Fitting an antibody to a Pseudoalteromonas head decoration protein

A tryptophan in a surface loop is the landmark of this site on a head decoration protein from Pseudoalteromonas. The binder was an antibody Fv, and a script introduced mutations step by step, each time into the best design so far, the incumbent. All structures and binding outcomes here were computed, not measured.

The target: MEQLIHEQLTAGDRPLTQNTGTFETSQTLPKLTPLGRVTATGNLKKWEPAANDGTQFAKFLTVGTVDTATGAKAAPYYDGGHFNTDLINWPAGATDAQKLGAFDGTPIAIGKVLE

The starting binder: VH: QVQLVQSGAEVKKPGSSVKVSCKASGYSVSSFETHWVRQAPGQGLEWIGYILLAIGFTEYNQNFKDKATITADESTNTAYMELSSLRSEDTAFYFCARDNYRLDYWGQGTTVTVSS VL: DIQLTQSPSSLSASVGDRVTMSCKSSQSLLLPGEDKNLLAWYQQKPGKAPKLLIYWGDKLESGVPSRFSGSGSGTDFTLTISSLQPEDIATYYCHQSIFGDTFGGGTKLEIK

Binder residues carry H: for the heavy chain or L: for the light, numbered sequentially along each chain, and target residues have no prefix. At the start, CDR-L1 lay along the loop holding that tryptophan, W90, while CDR-L3 met P30. CDR-H1 reached K31, CDR-H2 covered a patch around V63, and CDR-H3 gathered around E7.

The first step, L to H at position L:31, appeared to compromise predicted binding. The leucine had rested against N89, and the histidine kept that contact and added a hydrogen bond. Elsewhere, H:F32 lost touch with Q8. The new bond evidently did not guarantee a better interface, and the leucine stayed.

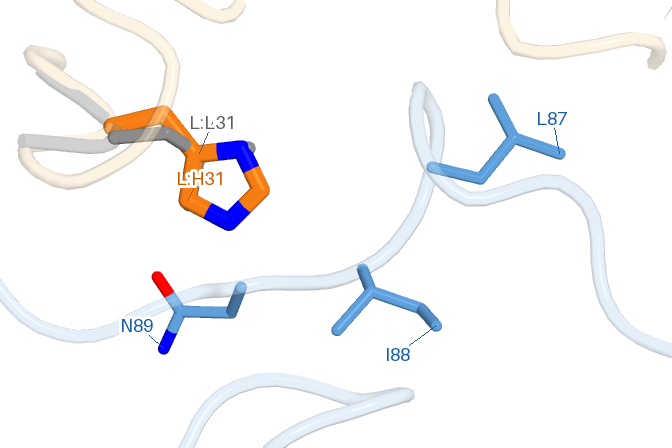
L to H at L:31 beside L87, I88 and N89, with the old side chain gray, the new one orange and the target's residues blue. Here and below, any dashes link polar atoms that lie close in one sampled model; the text follows the consensus of the predictions, so the two can differ.

Next door, P to Q at position L:32 was expected to leave binding about as it was. Both residues leaned on A92, suggesting that this contact did not depend on the proline ring. The incumbent stood.

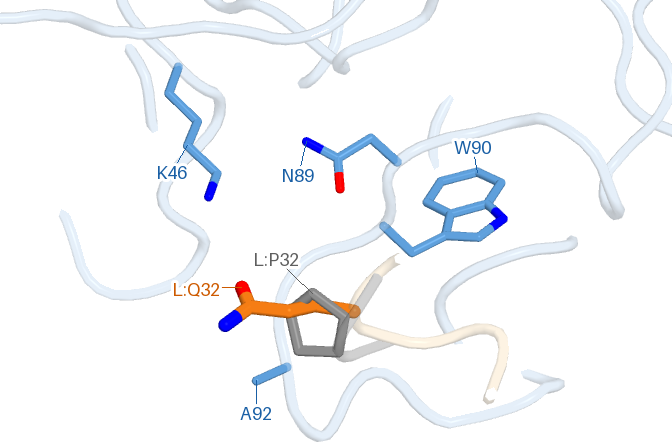
P to Q at L:32, with N89, W90 and A92.

Given F to Y at position H:32, the binder was predicted to bind much the same. The phenylalanine had touched Q8, whereas the tyrosine found no lasting partner, so that contact probably counted for little. The mutation was dropped.

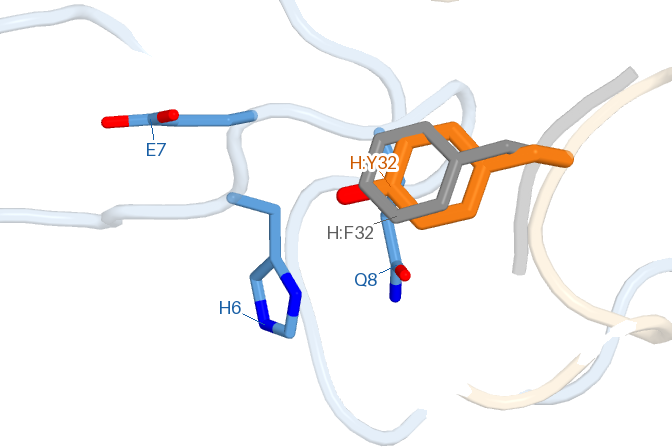
F to Y at H:32, with H6, E7 and Q8.

The next variant combined E to N at position H:59, N to Y at H:100 and G to F at L:33, and it was predicted to bind far worse. The original residues had hydrogen-bonded to T65, the E7 backbone, and W90 and K99, respectively. The variant could not be placed reliably on the target, so its contacts were unknown and no single mutation could be blamed. None was kept.

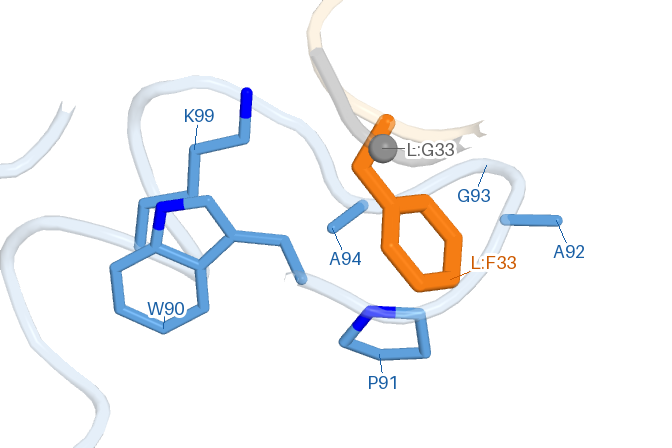
G to F at L:33, with the variant laid onto the earlier design's pose near W90, A92 and K99.

In CDR-L3, I to Y at position L:98 made the binder a better partner in the model. Both side chains sat against P30. Aromatic rings often stack well on proline, which may explain the gain. This design became the incumbent.

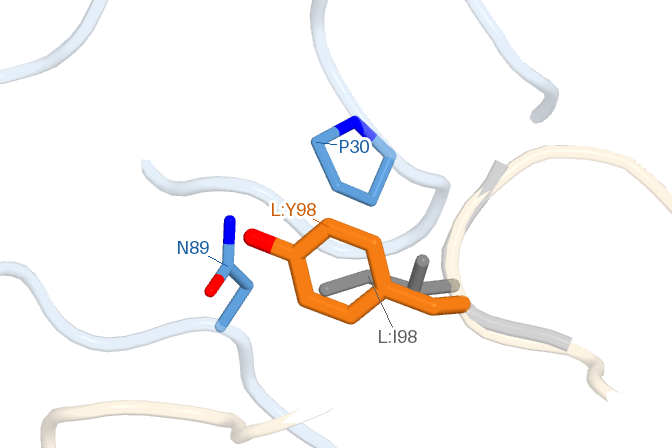
I to Y at L:98, with P30 and N89.

The predicted effect of R to H at position H:102 was stronger binding. The arginine's starting salt bridge to E7 was already absent in the incumbent, while the histidine both hydrogen-bonded to E7 and nestled against it. Nearby, H:N100 gained a backbone hydrogen bond to K31 and contact with L87, though acidic H:D99 now lay close to E7 and L:E34 lost a contact with D86. The shorter side chain may have let CDR-H3 settle more snugly. It was carried forward.

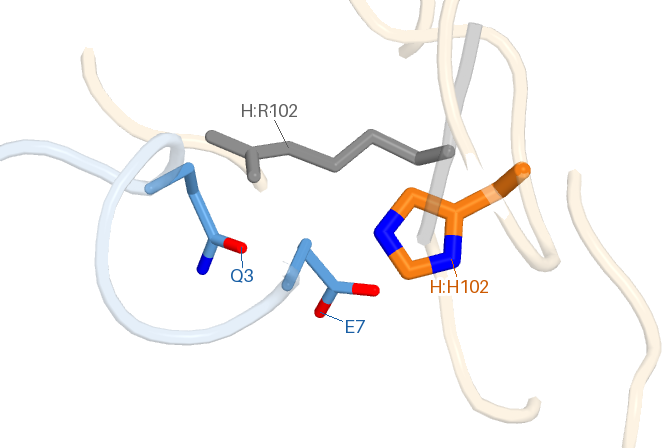
R to H at H:102, with Q3 and E7.

S to K at position H:31 appeared to weaken modelled binding. Neither residue held a contact with the target, but H:N100 lost its links to K31 and L87, hinting at an indirect effect on CDR-H3. The serine stayed.

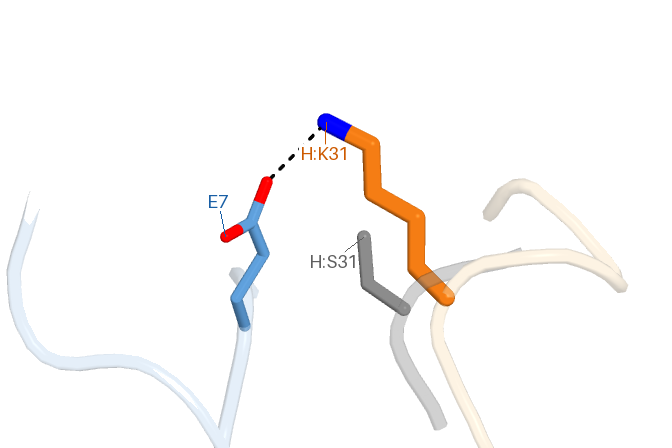
S to K at H:31, with E7.

Together, Y to F at position H:101, E to R at L:34 and W to L at L:56 were expected to weaken binding sharply. The phenylalanine still lay against K31 and L87 and reached L32, but lacked the tyrosine's hydrogen bond to the L87 backbone. The arginine traded a salt bridge with K99 for one with D86, left W90 and came near the positive K99 and K112. The leucine gave up the tryptophan's faint contacts with E7 and L87, and L:G33 lost its backbone bond to W90. Any of these could have mattered, and the set was discarded.

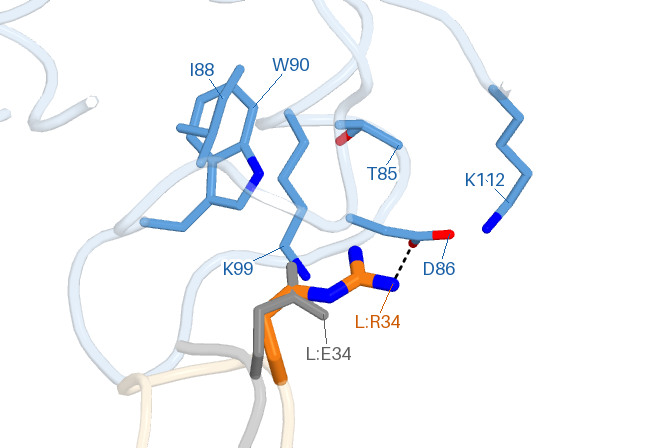
E to R at L:34, with D86, W90, K99 and K112.

With D to E at position H:99, H back to R at H:102 and G to R at L:100, the binder was expected to bind far worse. The glutamate left the aspartate's spot near E7 for a salt bridge with K31, and L:R100 hydrogen-bonded to T65, which the glycine had only grazed. But H:R102 let go of E7, and H:N100 lost K31 and L87. A rearranged CDR-H3 plausibly outweighed the new bonds, and the incumbent remained.

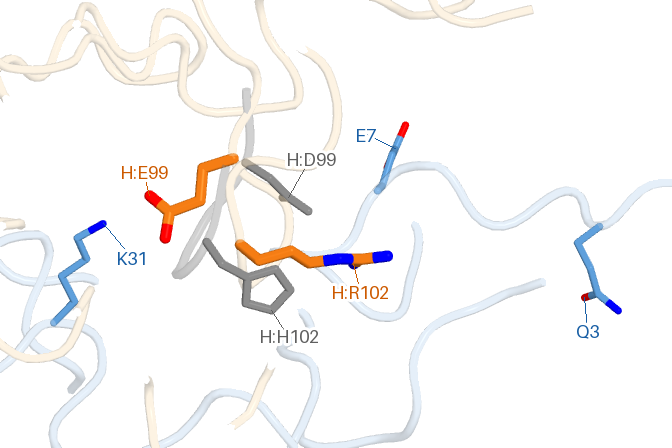
D to E at H:99 and H to R at H:102, with Q3, E7 and K31.

The variant with I to V at position H:55 was predicted to bind about the same. The isoleucine had touched L16, Q18, V63 and Y78. The smaller valine kept only L16 and the backbone hydrogen bond to Q18, so the extra reach seemed dispensable. The incumbent was unchanged.

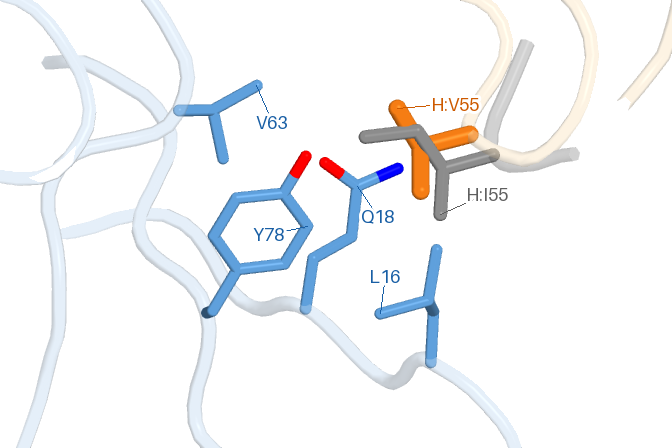
I to V at H:55, with L16, Q18, V63 and Y78.

In the framework, Y to I at position L:55 made computed binding worse. The tyrosine had only brushed Q3 and E7, and the isoleucine had no stable contact. H:N100 again lost K31 and L87, so the ring may have helped support CDR-H3. The tyrosine stayed.

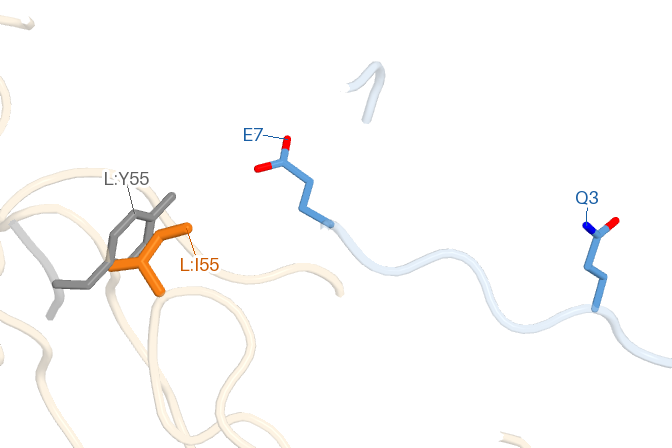
Y to I at L:55, with Q3 and E7.

The expected effect of S to T at position H:30 was binding neither stronger nor weaker. Neither small polar residue engaged the target, and the mutation was not kept.

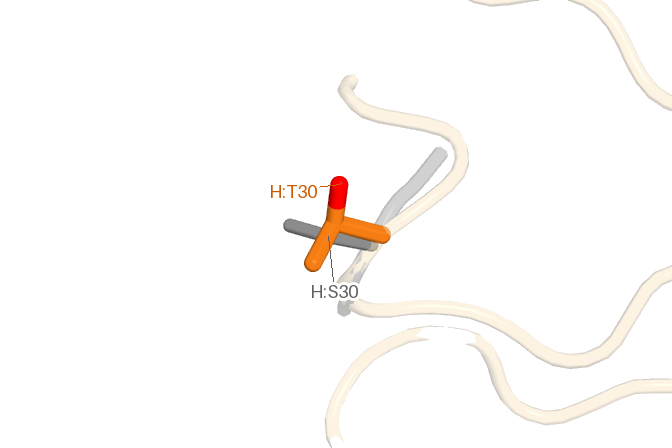
S to T at H:30, with no target residue close enough to be drawn.

A step combining E to W at position H:33, P to M at L:32 and E to M at L:34 appeared to compromise predicted binding severely. The tryptophan lay against L9, K31 and L32, L:M32 kept the contact with A92, and L:M34 touched D86, W90 and K99. Gone were the glutamates' salt bridges to K31 and K99. Nonpolar bulk probably could not replace that charge pairing, though the mutations were not separated. All were dropped.

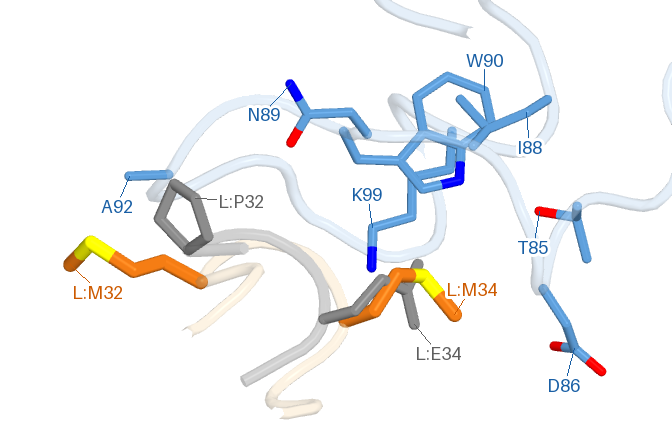
E to M at L:34 and P to M at L:32, with D86, W90, A92 and K99.

Y to R at position L:55 was expected to weaken binding greatly. Despite its complementary charge, the arginine merely skimmed E7, and H:N100 lost the same contacts as with isoleucine. Both substitutions fit a supporting role for the tyrosine, which was retained.

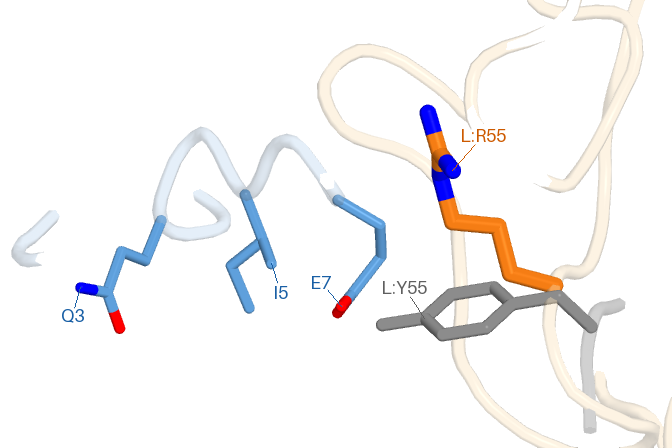
Y to R at L:55, with Q3, I5 and E7.

Given G to H at position L:33, the binder was predicted to bind far worse. The histidine touched W90 and hydrogen-bonded to K99, but the glycine's backbone bonds to those residues disappeared, and H:H102 fitted less closely against E7. Having no side chain probably let the loop approach backbone to backbone. The glycine stayed.

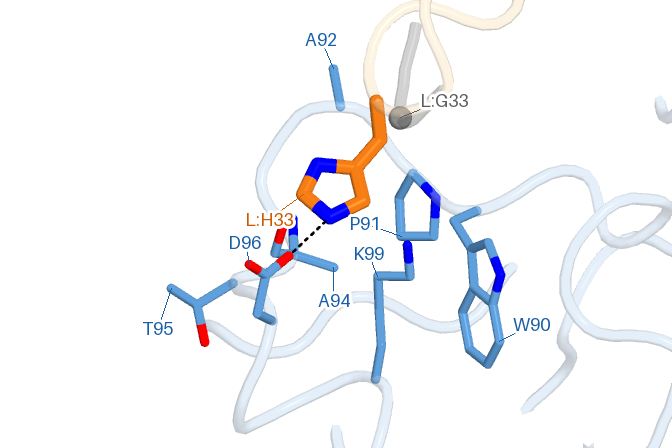
G to H at L:33, with W90, A92 and K99.

The variant with E to Q at position H:33 was predicted to bind far worse. Glutamine has nearly the same shape and still hydrogen-bonded to K31, but it could not form the salt bridge. This pointed to the negative charge itself as important, and the glutamate was kept.

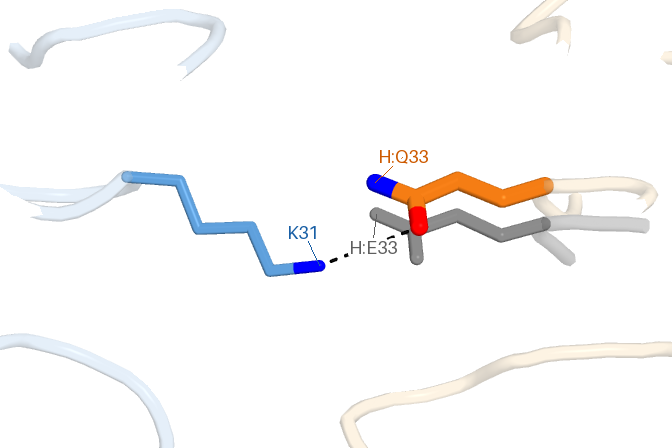
E to Q at H:33, with K31.

Together, V to F at position H:29, I to V at H:55 and L to M at L:31 made the binder better in the model. Neither residue at H:29 engaged the target. H:V55 kept L16, Q18 and Y78 but lost V63, and the methionine took over the leucine's contact with N89. H:Y101 and H:H102 gained backbone hydrogen bonds to E7. The valine alone had been neutral, but the contacts did not reveal which mutation helped. All were carried forward.

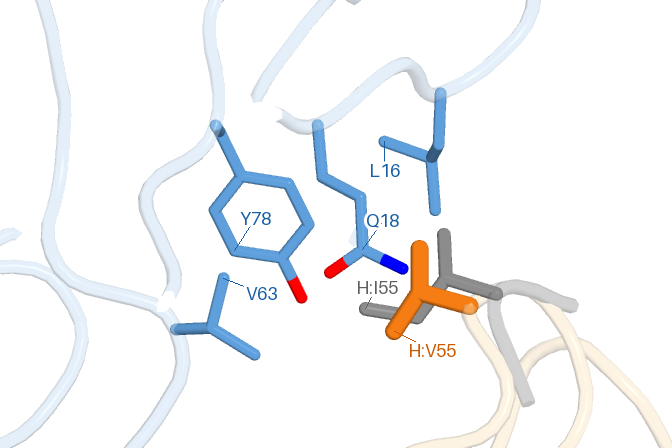
I to V at H:55, with L16, Q18, V63 and Y78.

That design was the best overall, predicted to bind far better than the start and with a confidently modelled interface. It differed by H:F29, H:V55, H:H102, L:M31 and L:Y98.

The final binder: VH: QVQLVQSGAEVKKPGSSVKVSCKASGYSFSSFETHWVRQAPGQGLEWIGYILLAVGFTEYNQNFKDKATITADESTNTAYMELSSLRSEDTAFYFCARDNYHLDYWGQGTTVTVSS VL: DIQLTQSPSSLSASVGDRVTMSCKSSQSLLMPGEDKNLLAWYQQKPGKAPKLLIYWGDKLESGVPSRFSGSGSGTDFTLTISSLQPEDIATYYCHQSYFGDTFGGGTKLEIK

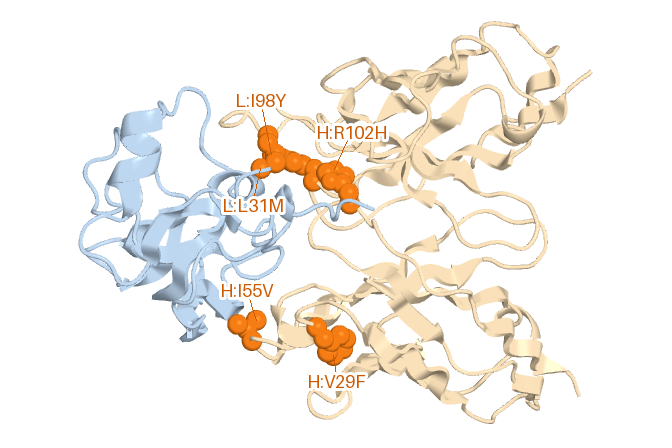
The final complex, with the target pale blue, the binder pale orange and the side chains that differ from the start as orange spheres.

For this target, the predictions favored an acid at H:33 to pair with K31, glycine at L:33 for backbone bonding to W90, and tyrosine at L:98 against P30. Around E7, they preferred histidine to arginine at H:102, with H:N100 and H:Y101 linking that region to K31 and L87, and a tyrosine at L:55 alongside.

The favored design also kept L:E34 paired with K99, H:E59 bonded to T65, and the aromatic H:F57 and L:F99 against the V63 and P30 patches, though none was tested alone. H:55 accepted isoleucine or valine, and L:31 suited a nonpolar chain. H:30, H:32 and L:32 tolerated the substitutions tried.

The predictions argued against neutralizing H:33, adding bulk at L:33, and placing histidine at L:31 or a positive charge at H:31 or L:55. A new hydrogen bond or salt bridge was no assurance of better predicted binding when established contacts were lost along the way.